The target was a cupin domain-containing protein from Campylobacter, and the sequence used may represent one domain of it. The site lay mainly on β-strands and adjoining loop residues, with a mixture of charged, polar and hydrophobic side chains. The binder was a 118-residue nanobody, numbered sequentially rather than by an antibody scheme.

Target sequence: MEVGVKEYQKGDYEQKHHHKITTEITLIVRGRVKMNGVEYQKGDIIVIEPNEASDFEALEDTISVVVKMPCVLDDKYLGEAK

Starting nanobody: EVQLVESGGGLVQPGGSLRLSCAASGYTVSDYINGWYRQAPGKGREFVAAILTGGTTRYADSVKGRFTISRDNSKNTVYLQMNSLRAEDTAVYYCAALDDDPFNTRYWGQGTQVTVSS

Here is the predicted structure of the unmutated complex.
Amino acid sequence: MEVGVKEYQKGDYEQKHHHKITTEITLIVRGRVKMNGVEYQKGDIIVIEPNEASDFEALEDTISVVVKMPCVLDDKYLGEAK
Amino acid sequence: EVQLVESGGGLVQPGGSLRLSCAASGYTVSDYINGWYRQAPGKGREFVAAILTGGTTRYADSVKGRFTISRDNSKNTVYLQMNSLRAEDTAVYYCAALDDDPFNTRYWGQGTQVTVSS
Repeated sequence: MEVGVKEYQKGDYEQKHHHKITTEITLIVRGRVKMNGVEYQKGDIIVIEPNEASDFEALEDTISVVVKMPCVLDDKYLGEAK
Repeated sequence: EVQLVESGGGLVQPGGSLRLSCAASGYTVSDYINGWYRQAPGKGREFVAAILTGGTTRYADSVKGRFTISRDNSKNTVYLQMNSLRAEDTAVYYCAALDDDPFNTRYWGQGTQVTVSS
């Protein structure tokens, strides 16, 4: 399991990507974001399953906690799953 | 050590053009998300443009169609071409790089002043 703490500035964007093995869990600690066209705010938890693609845009300065289970090196792929 | 050095700022008349350069060292520009931010006096730093690792570009609505971000991997340099400049574009422009690590580590340059004035 990997746990990260990410700081974003308003306008930051992570392009659409997916994982083949890892479940990605994102908790919004502060701020506001858009993921896959849906807005989320403080207290929201977003679960992205393996082979589910997601993007991420910070709509304001944002802090998130990201958990990856399991932790798998080189499991991040650009775009939709094939 | 990651270092970013901006250049190309200056004084320009409304409607004019400038090209900013960001010379990067300590990383390969194609491996990170590179971007430009700006800060006018008394305001927060705002997003201007980014070029993603795959080469896709993004722009703030206020600059879309006027500014172009690009990179030259052979020179490890990121550019911001600014056309049709307006007084509201006056700011210190900062180059930034964002590492894809668990903490999304961000590196900043020192900034270069752009002033748009008659």

All structures and effects on binding were computed by structure prediction, and none was measured.

In the starting design, the nanobody's CDR2 met target Y13, Q15 and E57, while CDR3 ran along the target's N-terminal strand and reached D12 and K76. Framework residues Y37 and W108 touched target D12 and Q9, respectively. Every edit was made in the nanobody, and each variant was built on and compared with the best design so far.

The first variant carried R58I in CDR2, where arginine had lain against target Y13 and formed a salt bridge with E57. Predicted binding was greatly reduced, and the complex could not be modelled reliably. Isoleucine is shorter and uncharged, so loss of the ion pair was a likely cause.

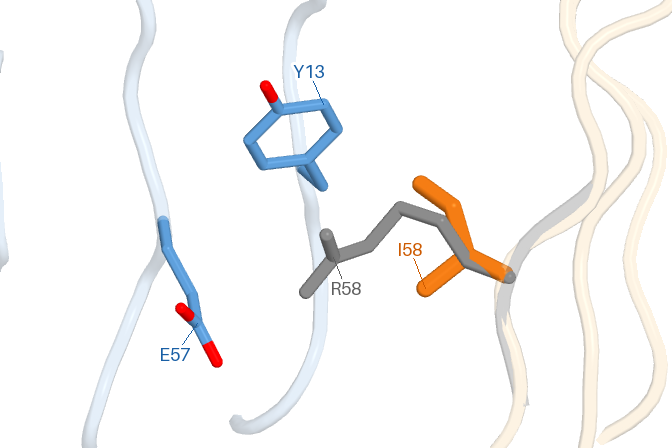
R58I overlaid on the earlier pose near target Y13 and E57, with the old side chain in gray, the new one in orange and target residues in blue. These views use one predicted model apiece and draw its polar contacts as dashes; the text goes by what most predictions agree on, which may be fewer bonds.

R58L was then combined with P102L in CDR3, where proline had touched target E2 and made a backbone-to-backbone hydrogen bond with V5. Computed binding went down sharply, with no dependable pose. Leucine could not pair with E57, and removing proline may have loosened the loop, but the two effects were not separated.

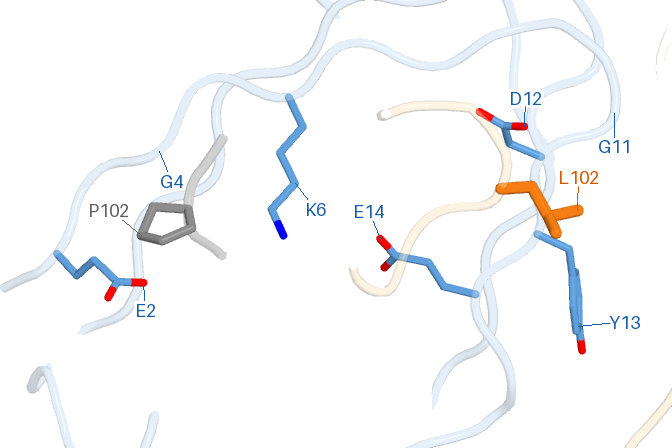
P102L overlaid on the earlier pose, with nearby target residues including E2, G4 and K6.

D101Q and R106H altered two CDR3 residues, the first hydrogen-bonded through its backbone to target K6 and the second salt-bridged to D12. The pair was predicted to be strongly deleterious, and the binder's placement became uncertain. Histidine, shorter and mostly neutral, would be a poor partner for D12, although D101Q may also have contributed.

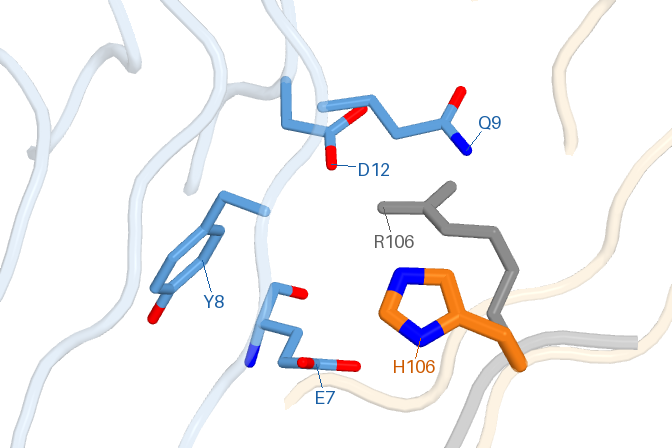
R106H overlaid on the earlier pose beside target E7, Y8, Q9 and D12.

D100Y replaced a CDR3 aspartate that had rested against target K76 in a salt bridge. Predicted binding was reduced. No trustworthy pose emerged, but the exchange of a small acid for a bulky neutral ring suggested that charge pairing with K76 mattered.

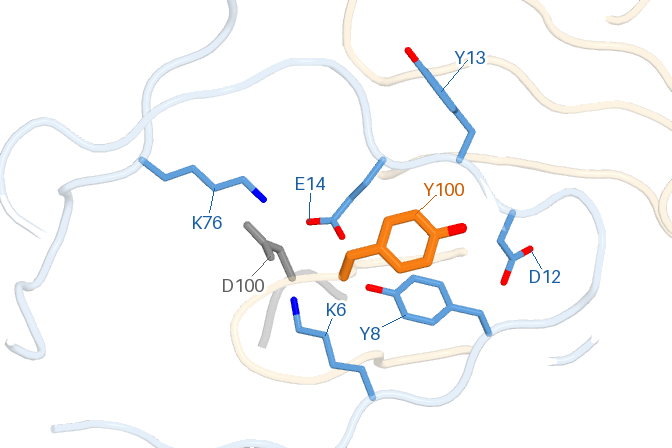
D100Y with surrounding target residues, including K6, Y8 and K76.

The next variant joined L52F, at a CDR2 leucine in contact with target Y13 and Q15, to D101S, at the residue whose backbone bonded to K6. Computed binding went down, and the interface was poorly defined. Serine retains the backbone groups, so the earlier contacts offered no clear explanation, and neither edit could be blamed alone.

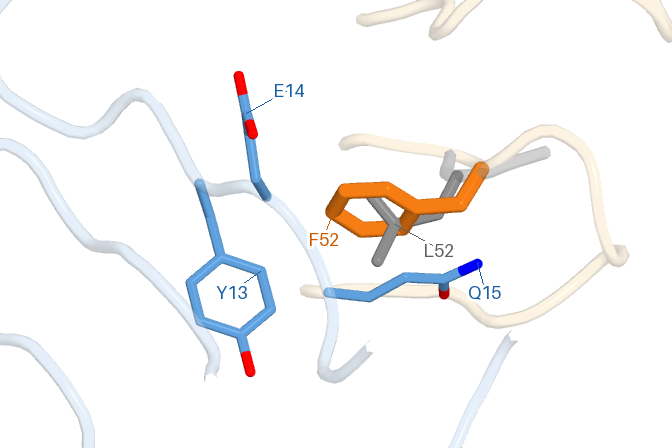
L52F beside target Y13, E14 and Q15.

G54K and D100K introduced two lysines, one at a CDR2 glycine that had only grazed target Q15 and L78, the other at the salt-bridge partner of K76. Predicted binding fell steeply, leaving no reliable pose. Repulsion between binder K100 and target K76 was plausible, while the share due to G54K remained unknown.

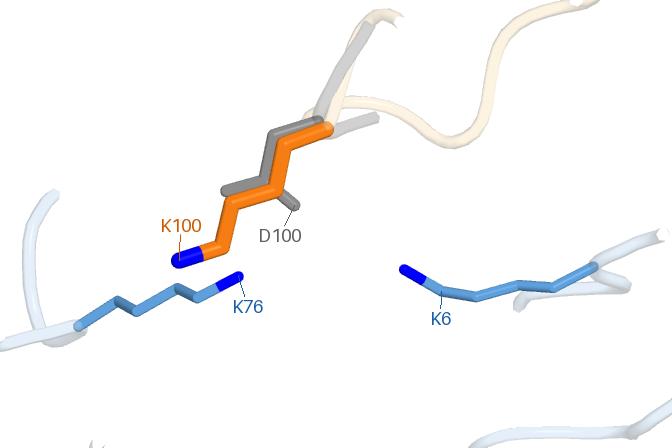
D100K overlaid on the earlier pose near target K6 and K76.

L52W placed tryptophan where leucine had met target Y13 and Q15. This edit was predicted to be deleterious. The binding geometry was uncertain, though the double ring may have been too large for the available space.

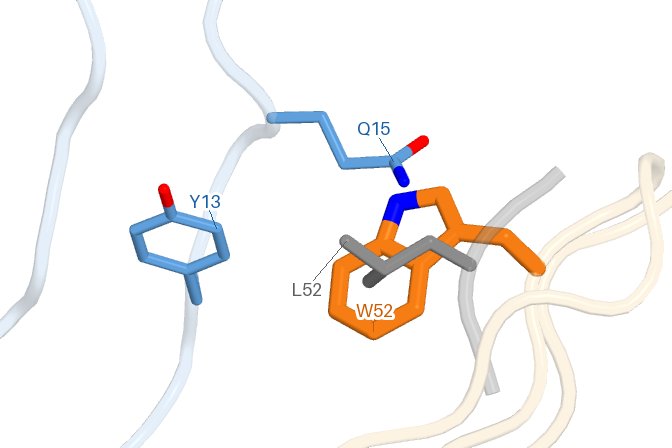
L52W beside target Y13 and Q15.

L52Y, at the same Y13 and Q15 contact, was paired with R106V, at the arginine bridging to target D12. Computed binding dropped sharply, and no convincing complex was obtained. Valine could not supply the charge that D12 had paired with, which may have been enough to explain the result whatever the tyrosine did.

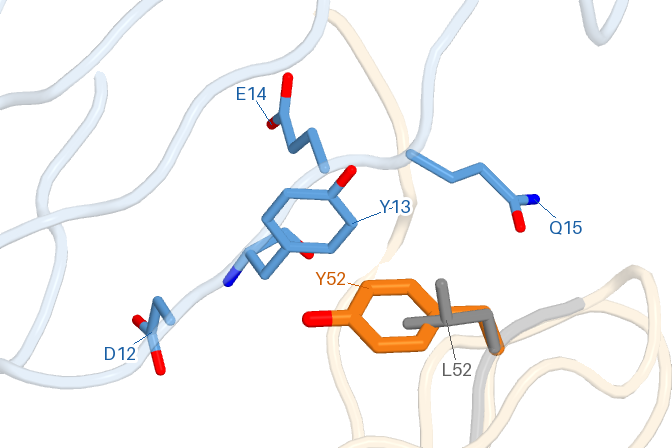
L52Y overlaid on the earlier pose near target D12, Y13, E14 and Q15.

L98R changed a CDR3 leucine with no persistent target contact, and the accompanying R106K changed the partner of target D12. Predicted binding was improved, and this variant became the best design so far. R98 formed a salt bridge with target E14 and a hydrogen bond to the backbone of Y13. K106 kept the D12 salt bridge and added a hydrogen bond to Q9. Two long, basic side chains appeared to suit this acidic stretch, although the gain could not be assigned to either one.

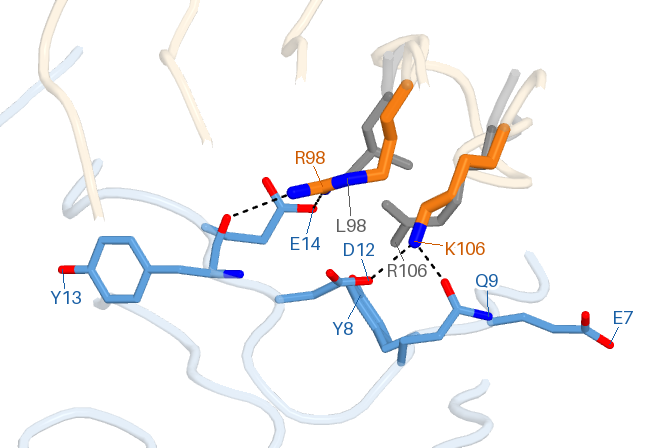
L98R and R106K with nearby target residues, including Q9, D12, Y13 and E14.

On that background, L52I altered the leucine facing target Y13 and Q15, while K106S replaced the lysine bound to Q9 and D12. The combination was predicted to be highly deleterious and gave no credible pose. As in the other variants lacking a positive charge at 106, loss of the D12 salt bridge was a likely factor, but isoleucine's branching may also have fitted poorly.

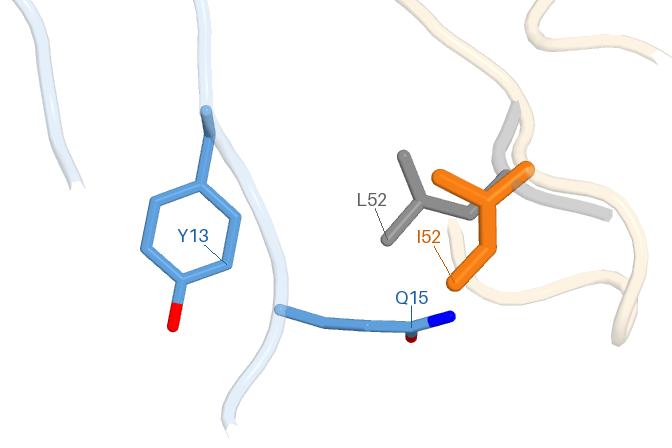
L52I overlaid on the earlier pose beside target Y13 and Q15.

L52F was next tested alone at the Y13 and Q15 contact. Computed binding went up, and the edit was carried forward. Phenylalanine kept both contacts, while in the framework Y37 settled against target D12 and F47 gained a backbone-to-backbone hydrogen bond with K10. The single ring probably filled the space better than leucine. The earlier predicted loss with L52F therefore may have reflected D101S or the absence of R98 and K106.

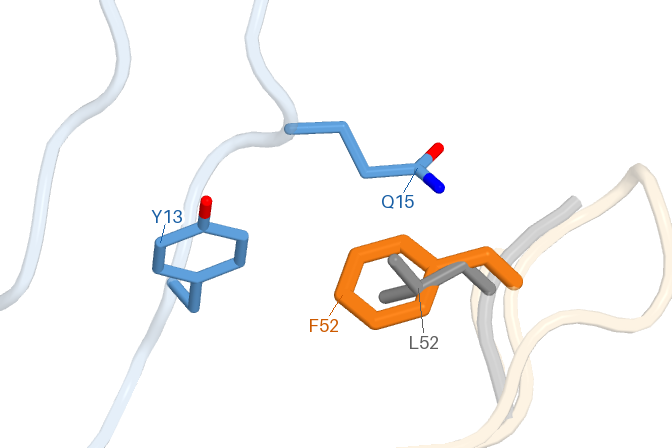
L52F next to target Y13 and Q15.

D99G removed a CDR3 side chain that had no consistent contact with the target. The edit was predicted to be neutral and was not retained. Glycine made no lasting contact either, in keeping with a position outside the interface.

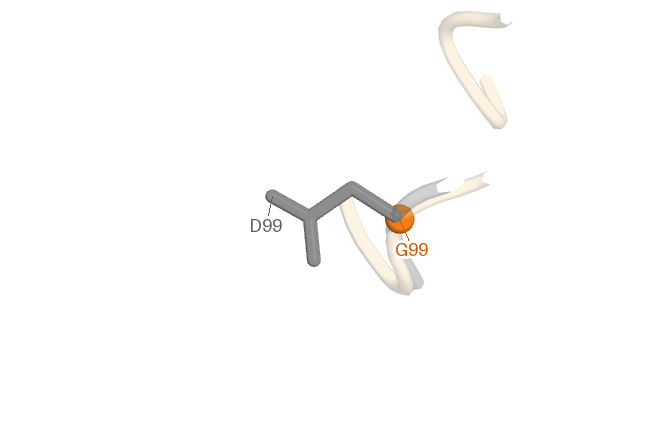
D99G, with no target residue close enough to be drawn.

F52K put lysine in place of the ring lying against target Y13 and Q15. Predicted binding was greatly reduced, and the pose became unreliable. A flexible, charged chain was probably a poor substitute for a flat hydrophobic surface.

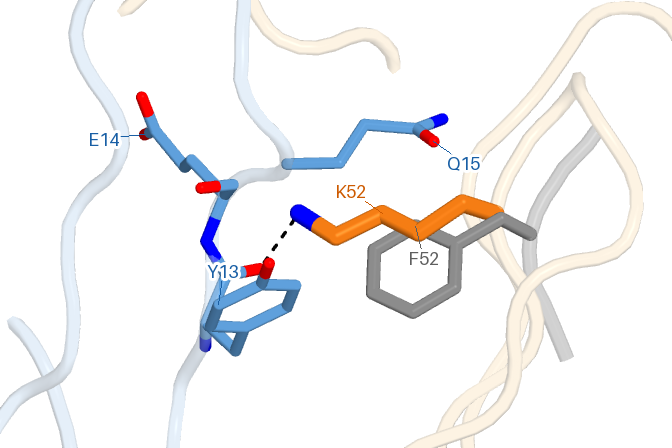
F52K near target Y13, E14 and Q15.

N104R replaced a CDR3 asparagine that had touched target K6 and hydrogen-bonded to the backbone of E7. Computed binding went down. Arginine held no stable contact, binder P102 lost its contacts with target E2 and V5, and binder F47 lost its bond to K10. The long cation may have been crowded or repelled by K6, displacing the loop from the strand.

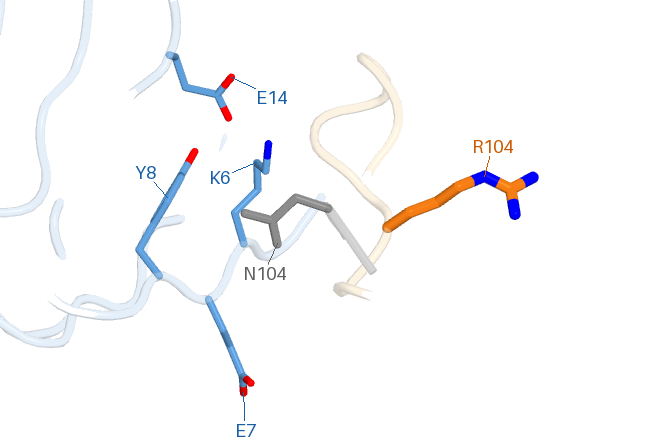
N104R with target K6, E7, Y8 and E14.

G54D added a side chain at the CDR2 glycine, which by then had no regular target contact. This edit was predicted to be beneficial and joined the best design so far. Aspartate hydrogen-bonded to target Q15 and rested against L78. Its short side chain apparently spanned a gap that glycine had left open, offering an acceptor to the glutamine amide.

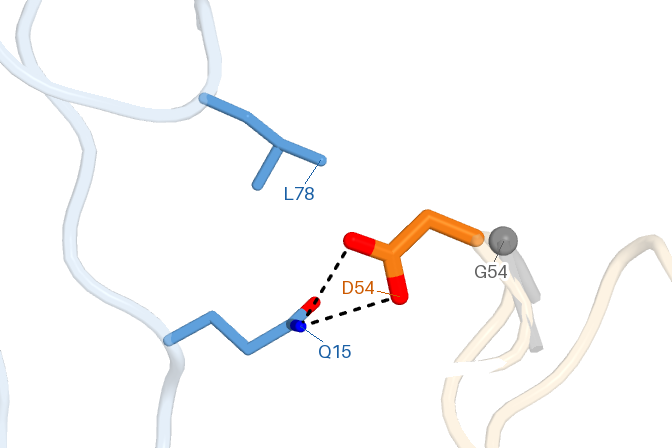
G54D beside target Q15 and L78.

F52M and R58V changed both CDR2 residues touching target Y13, of which F52 also met Q15 and R58 paired with E57. Predicted binding was much reduced. M52 retained only Q15, and V58 touched Y13 without a salt bridge. Binder R98 also switched its ion pair from target E14 to D12. Losing both the ring and the charge probably undermined this side of the interface.

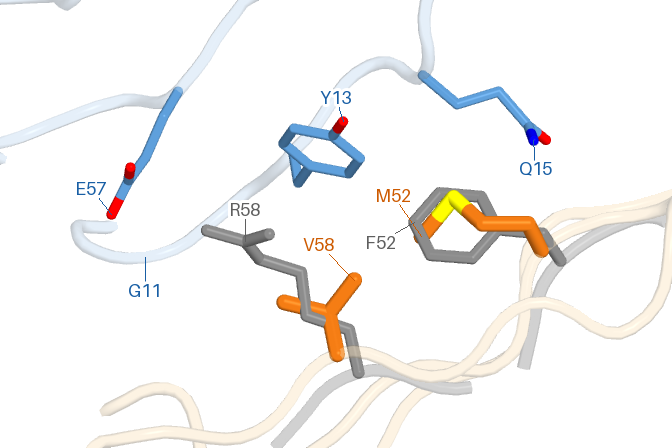
F52M and R58V with target G11, Y13, Q15 and E57.

D54S, at the aspartate contacting target Q15 and L78, was combined with F103I, at a CDR3 phenylalanine lying against V5. Computed binding went down steeply. S54 only brushed Q15, and I103 scarcely reached V5. Both smaller side chains seemed to lack the necessary reach, though their effects were not isolated.

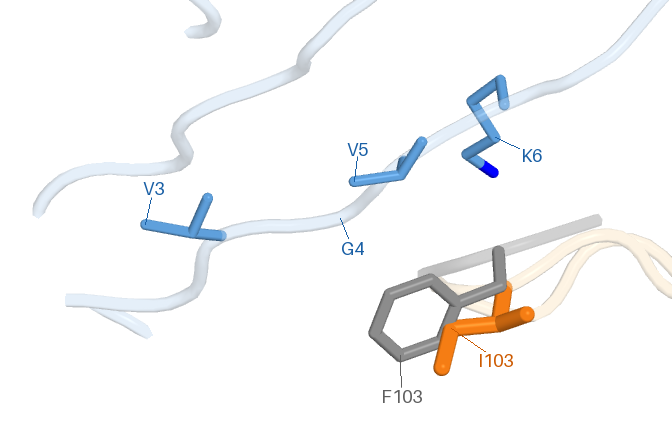
F103I near target V3, G4, V5 and K6.

The best design overall carried L52F, G54D, L98R and R106K. Its interface was modelled with confidence, and its predicted binding was far better than that of the starting nanobody.

Final nanobody: EVQLVESGGGLVQPGGSLRLSCAASGYTVSDYINGWYRQAPGKGREFVAAIFTDGTTRYADSVKGRFTISRDNSKNTVYLQMNSLRAEDTAVYYCAARDDDPFNTKYWGQGTQVTVSS

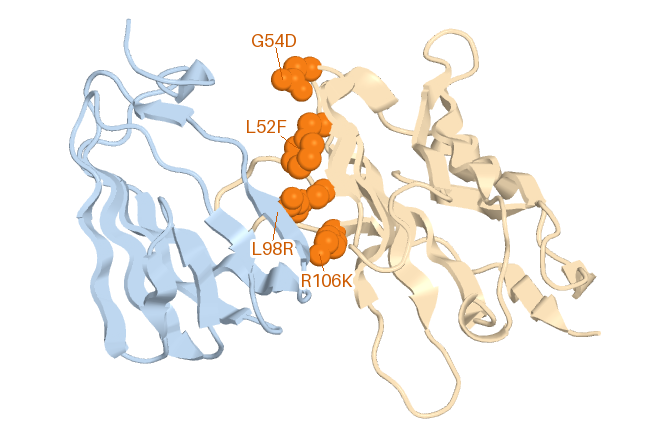
The final complex, with the target in pale blue, the binder in pale orange and side chains that differ from the start as orange spheres.

For this target, the predictions favored complementary charges at several points: binder R58 against target E57, R98 against E14, K106 against D12, and D100 against K76. In CDR2, they favored phenylalanine at 52 against target Y13 and Q15, and a short hydrogen-bond acceptor, aspartate, at 54 beside Q15 and L78. In CDR3, the preferred design kept P102 and the aromatic F103 against target V5, and the small polar N104 bonded to the backbone of E7. Framework Y37, F47 and W108, which were never varied, covered target Q9, G11 and D12.

The predictions argued against isoleucine at 58, tyrosine at 100, tryptophan or lysine at 52, and arginine at 104. Removing the charge at 106, reversing it at 100, and replacing 101, 102 or 103 were also disfavored, although those changes were seen only alongside other edits.